# A minibinder against a Methylomonas YbaY family lipoprotein

A phenylalanine on a surface loop marked one side of the binding site on the target, a YbaY family lipoprotein from Methylomonas. From there the site ran across a face of β-strands to a valine-rich loop. The binder was a helical protein of 93 residues.

Target sequence: MSICGCILDGELSLDLKTKLDDAFFRVTLEDVTMVDVSSITVATTEGRVTGACVTKVPFRLNVPLPVSSNRRYVLRAELWASGGEIFREGDYISTVAIPWEPYSRCSFWSIPLVRV

Starting binder: GEKERIEKKLREAIQSPDLIQFLNLVSRLENFAKDQSKEEREEIYEDIKDFISEFIKNLKKNGKNSDAEIIFNYYKYKYSPSFAVVLEEAMSQ

Structure prediction before any mutation:
């Protein structure tokens, strides 16, 4: 029996109100099941955000098939205020590896970010 | 070469310690590794794991426990579940 892909809706939650001008963000779903190899990127989404007092950045991640309940998945995120992918003071990274379950009834996911 | 230059700077960032520079240098080394053979890429990933563990230990030694938690949480599952165990041990020191 096939397992359908799914849509993962959520938001990045910044721990400080932040002025952003064309900031770049990335959200990644990774398969971390295998002990002896690097994690495998299952899905990624990227975007830009501008705002005077940003605390939340919405995202939508399209998770392709197949996914499986006997594999381990985590969410990871970064936000670069400069708009590039070189970290500077005031940028953000995820503070928790958020476990994701393919058949969760949760319809909305929050990824907390910390300012570096 | 490029690998050795990055690694020298990584050791400097660890000793400072410099969180921003460390994050950027790991990214540079990962990008360098993508262009290498599978065997060399795997060696570089093992080196990166060692650098991360060393950085966490040095951050804690210098009383920078908040920064150590940030590094731990960001990298914990990035390379393998067995690496998470290694990082948990580094955090417990």
């Amino acid at each position: 029996m096939s397992i359908c892909g799914c849509i993962l809706d959520g938001e990045l939650s910044l721990d400080l109100k932040t002025k952003l001008d064309d900031a770049f963000f990335r959200v990644t779903l990774e398969d971390v099941t295998m002990v002896d190899v690097s994690s495998i990127t299952v899905a990624t989404t990227e975007g830009r955000v501008t705002g005077a007092c940003v605390t939340k950045v919405p995202f939508r991640l399209n998770v392709p098939l197949p996914v499986s309940s006997n594999r381990r998945y985590v969410l990871r995120a970064e936000l670069w205020a400069s708009g590039g992918e070189i970290f500077r003071e005031g940028d953000y990274i995820s503070t928790v590896a958020i476990p994701w379950e393919p058949y969760s009834r949760c319809s909305f996911w929050s990824i907390p970010l910390v300012r570096v | 070469g490029e690998k050795e230059r990055i690694e020298k700077k990584l050791r400097e960032a660890i000793q400072s310690p410099d969180l921003i520079q460390f994050l950027n240098l790991v990214s540079r080394l990962e990008n360098f590794a993508k262009d290498q053979s599978k065997e060399e890429r795997e060696e570089i990933y093992e080196d990166i794991k060692d650098f991360i563990s060393e950085f966490i230990k040095n951050l804690k030694k210098n009383g920078k426990n908040s920064d150590a938690e940030i590094i731990f949480n960001y990298y914990k599952y990035k390379y393998s579940p067995s690496f998470a165990v290694v990082l948990e041990e580094a955090m417990s020191q």

All structures and outcomes described here came from computation, and none was measured in an experiment.

In the starting model, binder helix 2 (L19, I20, L23 and N24) lay against the target's F87 loop and V116. Helix 4 (I70, N73, Y74 and Y77) crossed the strand face around target R76, E78 and I93. The following binder loop and the start of helix 5 met the target loop spanning V32 to S39. Each variant was made from the running best, initially the starting binder, and compared with it.

## The F87 loop and the neighbouring strands

The first variant tried L19W with N24R, and predicted binding dropped sharply. Binder L19 had rested on target V116, while N24 had touched target I86 and F87 and hydrogen-bonded to the F87 backbone. The variant could not be placed reliably on the target. The larger side chains may have crowded this edge of the site, but their effects could not be separated.

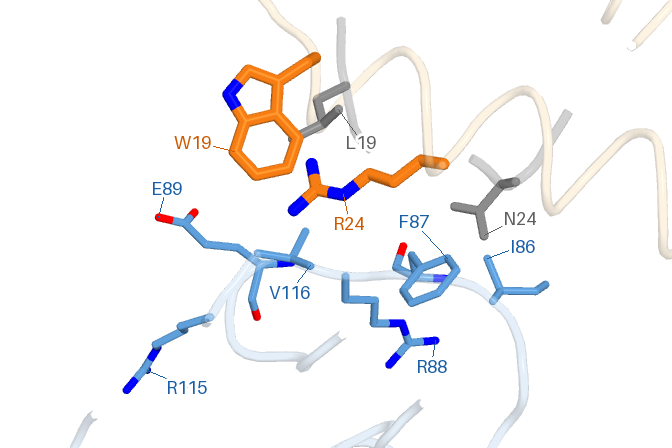
Binder mutations L19W and N24R near target I86, F87 and V116, with old side chains in gray, new ones in orange and target residues in blue. These views use one predicted model apiece and draw its polar contacts as dashes; the text counts only contacts that most of the models share.

Y77P, compared with the running best, was predicted to preserve affinity. Binder Y77 had covered target V32, V74 and A97. Proline kept the A97 contact and reached target R76, while the backbone of binder Y74 lost its hydrogen bond to R76. Proline usually disrupts helices, but may have been tolerated here because it sat at the end of helix 4 and still offered a nonpolar surface. It was not kept.

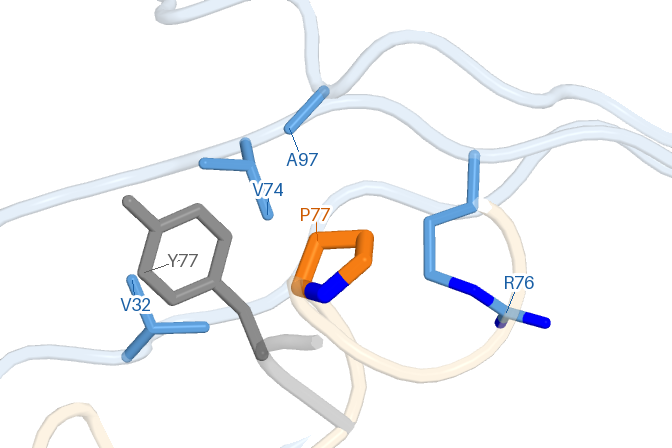
Binder Y77P beside target V32, V74, R76 and A97.

Once L19F, N24L, Y75Q and P81D were introduced, the design became a far weaker binder in the model. No dependable complex emerged. Leucine could not supply the side-chain hydrogen bond from binder N24 to target F87, and aspartate put a charge where P81 had met target V32, M34 and V35. Either could have hurt, as could the changes at binder L19, on target V116, and Y75, which had only grazed target R76.

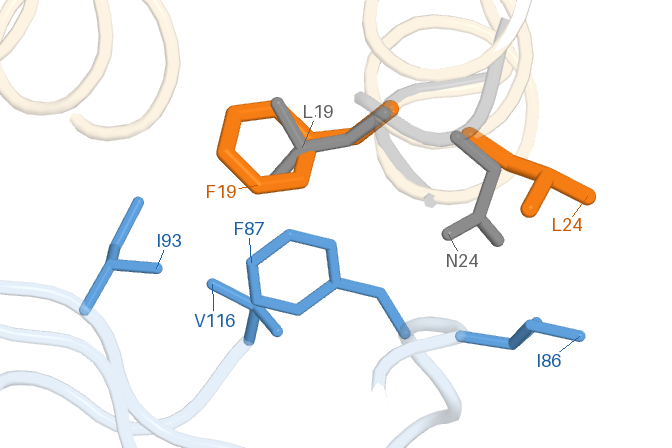
Binder L19F and N24L, overlaid on the earlier pose, near target I86, F87, I93 and V116.

Introducing L23Y and N73L greatly lowered predicted affinity. Binder L23 had lain against target F87, and N73 had hydrogen-bonded to the backbone of target T95. Tyrosine may have been too large or too polar for the spot beside F87, but the variant had no clear binding mode, and the loss could not be assigned to either mutation.

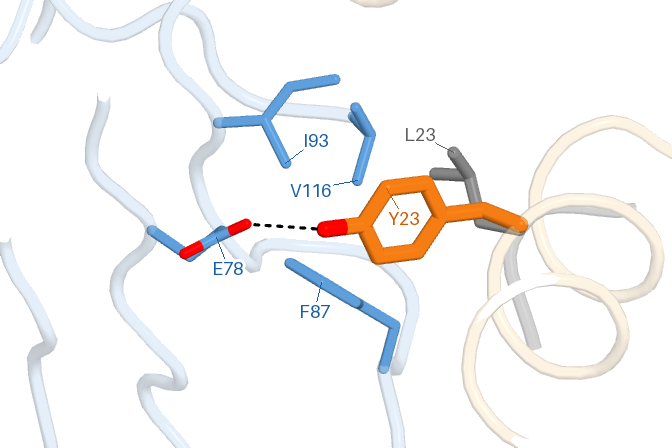
Binder L23Y among target E78, F87, I93 and V116.

Relative to the running best, L23M, Y45W, Y74Q and S82A made the modelled interaction much weaker. Binder Y45 and S82 had scarcely reached the target, whereas L23 had contacted target F87, and Y74 had sat against target R76, E78 and I93 with a hydrogen bond to E78. Losing that ring was a plausible cause, although the variant's placement was too uncertain to check.

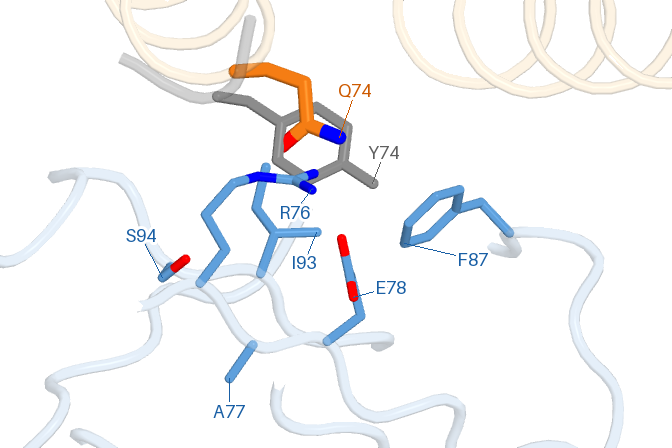
Binder Y74Q near target R76, E78, F87 and I93.

Another variant tried I20V, N24F, Y74F and P81S, and binding fell steeply, per the model. The mutations shortened binder I20, which had spanned target F87, R88, E89 and V116, and replaced the proline beside target V35. They also removed the groups that had hydrogen-bonded to target F87 and E78. No trustworthy arrangement remained to inspect, and the starting binder stayed the running best.

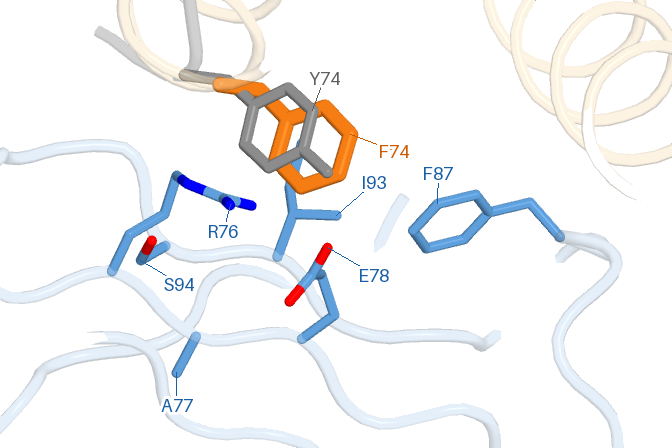
Binder Y74F, one of this variant's mutations, beside target R76, E78 and I93.

## Around target R76, E78 and I93

K78R with Y79G, compared with the running best, was predicted to enhance affinity. Binder R78 lay against target R76 as the lysine had, despite their like charges, and made a backbone-to-backbone hydrogen bond with target S39. Binder Y79 had made such a bond before, whereas G79 only brushed the target loop. Elsewhere, binder L23 gained target V116, and the Y74 backbone lost its bond to target R76. Glycine may have let the binder loop settle more comfortably, though neither mutation was tested alone. Both were carried forward.

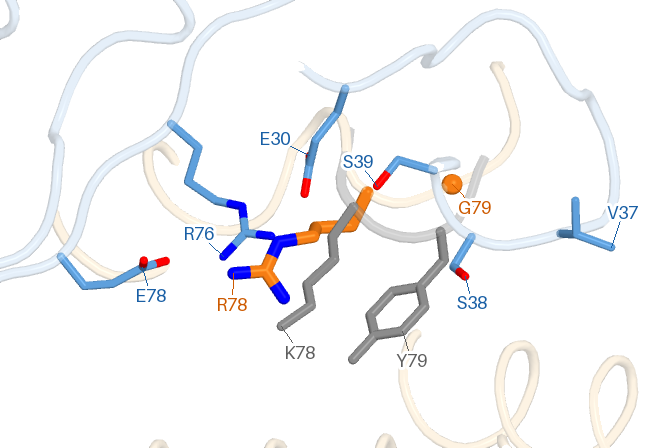
Binder K78R and Y79G near target V37, S38, S39 and R76.

With N24M and Y74L in place, the design was predicted to be a much weaker binder. It adopted a different pose. Binder M24 touched target E89 instead of I86 and F87, and L74 lay on target F87 and I93, having left R76 and E78. The hydrogen bonds from these positions were gone, suggesting that they had helped set the binder's orientation.

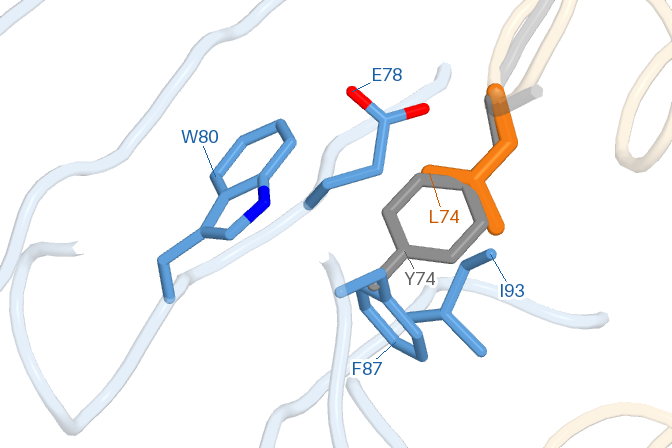
Binder Y74L near target E78, W80, F87 and I93, with the old binder overlaid on the new pose.

Introducing Y74F alone lowered the computed affinity. The ring still contacted target E78 and I93, but lost the hydrogen bond to E78 and the packing against target R76. Phenylalanine is tyrosine without its hydroxyl, so this comparison pointed to the value of that group, a natural donor to a glutamate carboxylate.

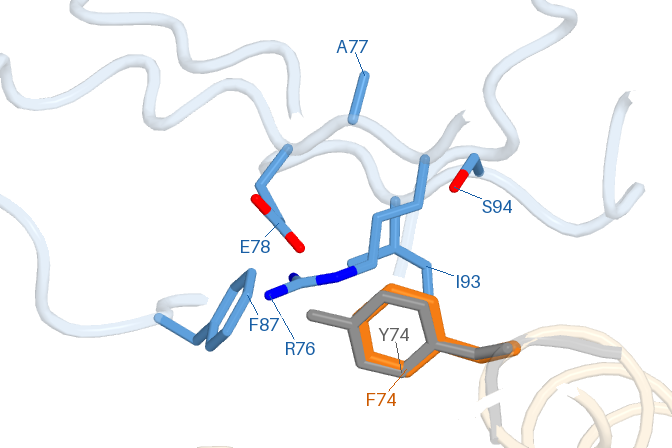
Binder Y74F against target R76, E78, F87 and I93.

Relative to the running best, L23Y, N24W, Y74L and P81A made the predicted interaction far weaker. Large rings replaced binder L23 and N24 beside target F87, position 74 lost its means of bonding to target E78, and alanine replaced the proline on target V35. The model found no convincing pose. Crowding and lost hydrogen bonds may both have contributed.

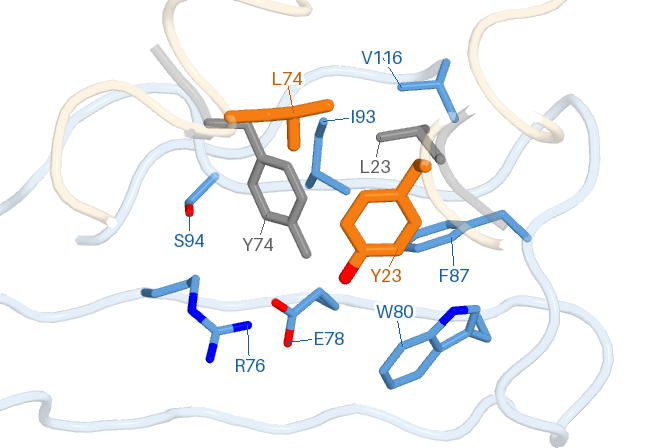
Binder L23Y and Y74L, overlaid on the earlier pose, near target R76, E78, F87, I93 and V116.

The next variant tried L23F, N24Y, I70V and S80K, and modelled binding dropped heavily. Aromatic rings again replaced the residues facing target F87. Valine shortened binder I70, which had rested on target I93 and V114, and lysine replaced the S80 hydroxyl that had bonded to the target V35 backbone. With no reliable complex, crowding near F87 remained only one possible explanation.

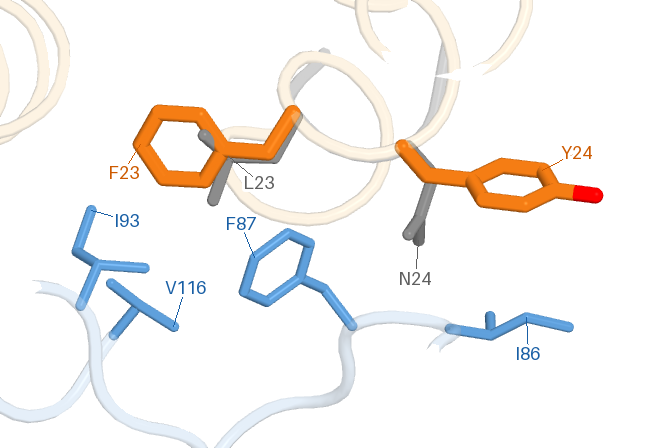
Binder L23F and N24Y, overlaid on the earlier pose, beside target I86, F87, I93 and V116.

The combination of N24T, I70M, R78K and P81A, compared with the running best, was predicted to reduce affinity greatly. Binder T24 kept the hydrogen bond to target F87 but no longer packed against it, and I20 also lost F87. Binder M70 lost target V114, and L19 lost target V116. Across the site, binder K78 retained target S39 and R76, while A81 and S82 gained backbone bonds to target V35. Those gains apparently could not offset the looser nonpolar packing.

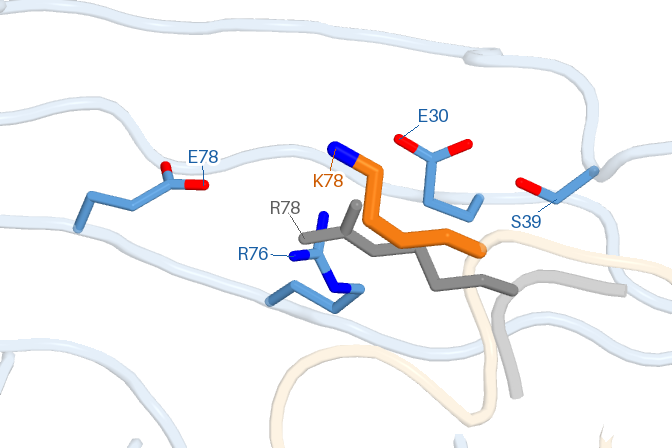
Binder R78K near target E30, S39, R76 and E78.

## The target loop from V32 to S39

Once S80G was introduced, the design became a tighter binder in the model. Binder S80 had hydrogen-bonded to the backbone of target V35, whereas glycine made only glancing contact with target V32, M34, V35 and V37. The contacts did not explain the gain. Glycine can adopt backbone angles that other residues disfavor, so it may have eased the turn into helix 5. S80G was carried forward.

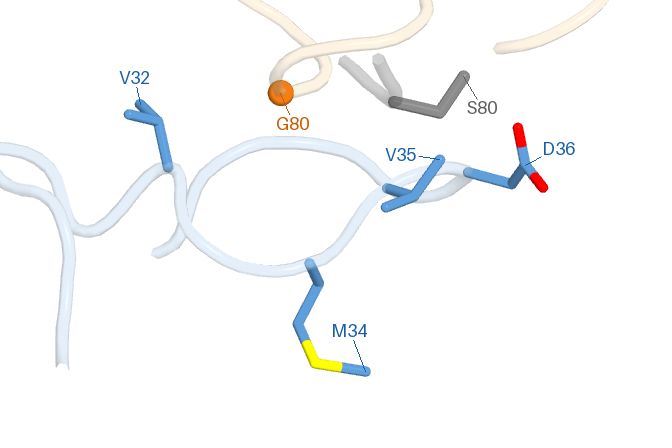
Binder S80G beside target V32, M34, V35 and D36.

Introducing D35K, S66E, N73G and P81K raised predicted affinity. Binder K81 kept proline's contact with target V35 and added a backbone-to-backbone hydrogen bond with target M34, although it lay near the like-charged target R72. Binder G73 gave up the bond to target T95, while I70 gained packing on T95 and E42 formed hydrogen bonds with target S38. Binder positions 35 and 66 had no persistent target contact before or after. A closer fit along the target loop may have helped, but no single mutation could be credited. All four joined the running best.

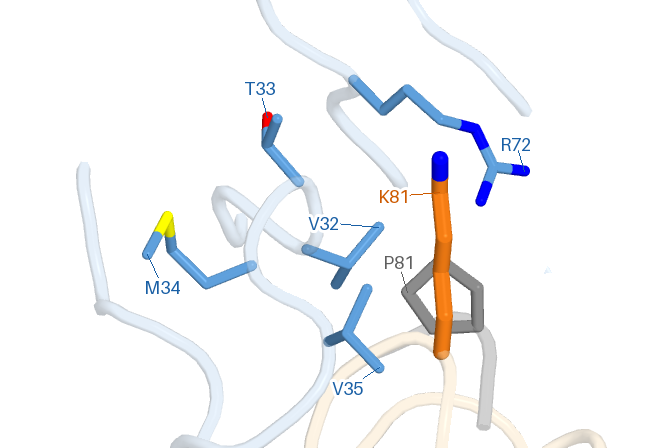
Binder P81K near target V32, M34, V35 and R72.

Relative to the running best, E42T with K81F made the computed interaction neither stronger nor weaker. Binder T42 lost the glutamate's contacts with target V37 and S38. Binder F81 leaned on target R72 and made backbone bonds with M34 and V35. Target D36 gained a hydrogen bond from binder S82, but also a like-charged neighbour in binder E46. Gains and losses may have cancelled, and the variant was not kept.

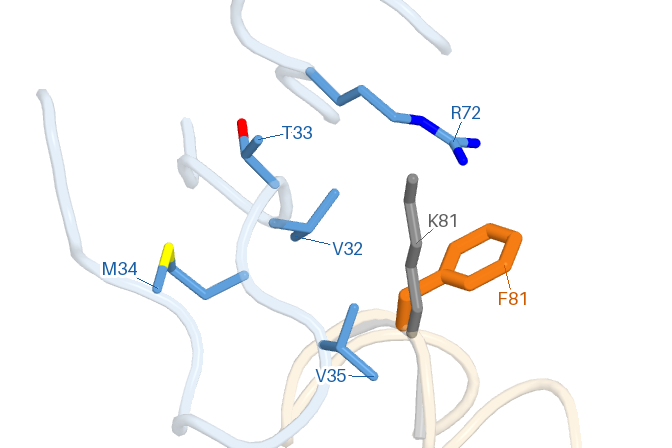
Binder K81F near target M34, V35 and R72.

## The nonpolar patches at F87 and A97

L23D was tried alone, and predicted binding fell sharply. In the running best, binder L23 sat among target F87, I93 and V116, while the aspartate variant had no well-defined place on the target. Burying a carboxylate among nonpolar side chains strips away its water without supplying a partner, which probably explained the loss.

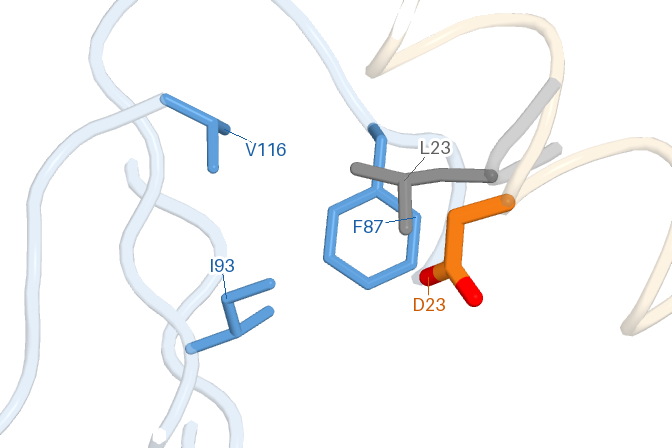
Binder L23D, overlaid on the earlier pose, among target F87, I93 and V116.

Y77Q, compared with the running best, was predicted to reduce affinity. Glutamine kept target A97 and hydrogen-bonded to target S94, but left V32 and V74. Binder R78 gained a salt bridge with target E78, while L23 lost target I93 and E42 lost part of its hold on target V37 and S38. The new polar contacts seemed a poor substitute for nonpolar packing.

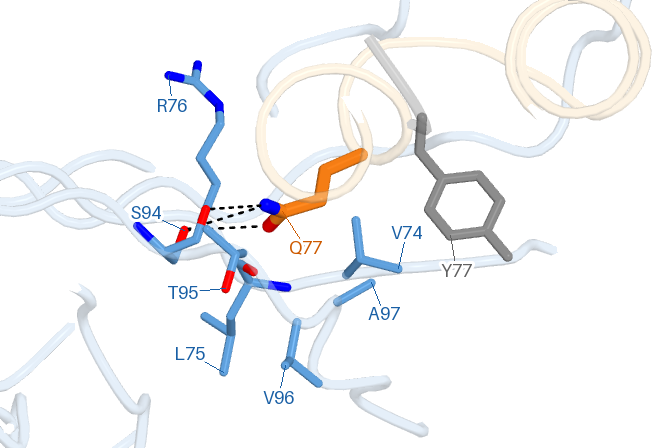
Binder Y77Q near target V74, R76, S94 and A97.

Once N65G and Y77F were introduced, the design was neither a tighter nor a weaker binder, as modelled. Binder position 65 made no lasting target contact in either form. Binder F77 held target V32 and A97, though not V74, suggesting that the hydroxyl mattered less here than at binder Y74. Neither mutation was kept.

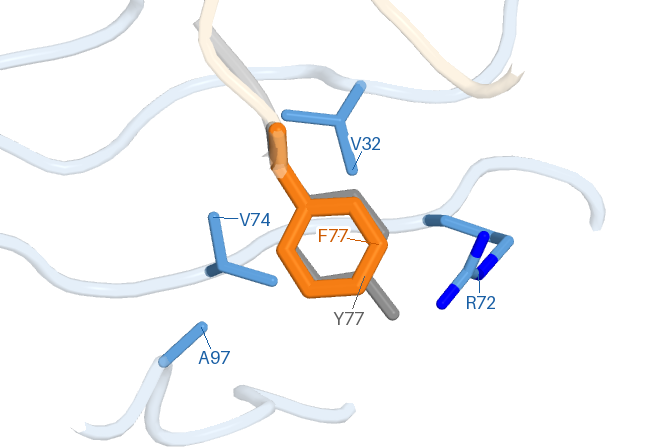
Binder Y77F beside target V32, R72, V74 and A97.

## The whole interface

The overall best design carried D35K, S66E, N73G, K78R, Y79G, S80G and P81K. It was predicted to bind far better than the starting binder, and its interface was modelled with confidence.

Final binder: GEKERIEKKLREAIQSPDLIQFLNLVSRLENFAKKQSKEEREEIYEDIKDFISEFIKNLKKNGKNEDAEIIFGYYKYRGGKSFAVVLEEAMSQ

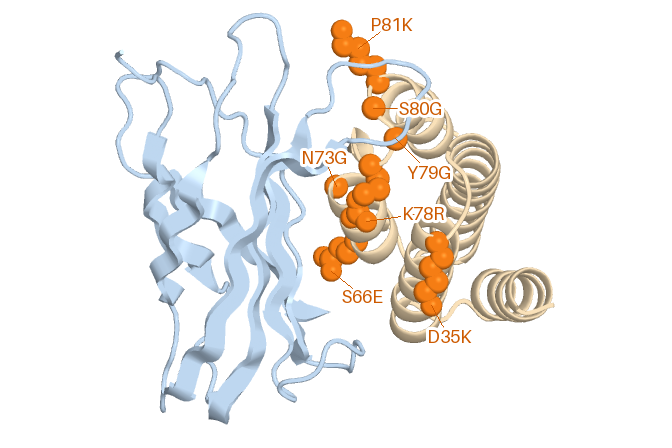
The final complex, with the target in pale blue, the binder in pale orange and side chains that differ from the start as orange spheres.

The predictions favored aliphatic side chains at binder L19, I20, L23 and I70, covering the patch formed by target F87, I93, V114 and V116. Beside them they favored tyrosine at binder position 74, with its ring on the strand face and its hydroxyl reaching target E78. Binder N24 supplied a hydrogen bond to the F87 backbone. Every variant that replaced it fared much worse, although it was never mutated alone. Binder position 77 appeared to need a nonpolar surface near target A97, which tyrosine, phenylalanine or proline could provide.

Along the target's V32 to S39 loop, the predictions favored a glycine-rich binder turn flanked by backbone hydrogen bonds from R78, K81 and S82. Only G80 was shown to help on its own, and position 81 also accepted phenylalanine alongside E42T. The clearest things to avoid in the binder were aspartate at 23, loss of the hydroxyl at 74 and glutamine at 77. Bulky aromatics at 19, 23 and 24 also looked unfavorable, though that evidence came only from combined mutations.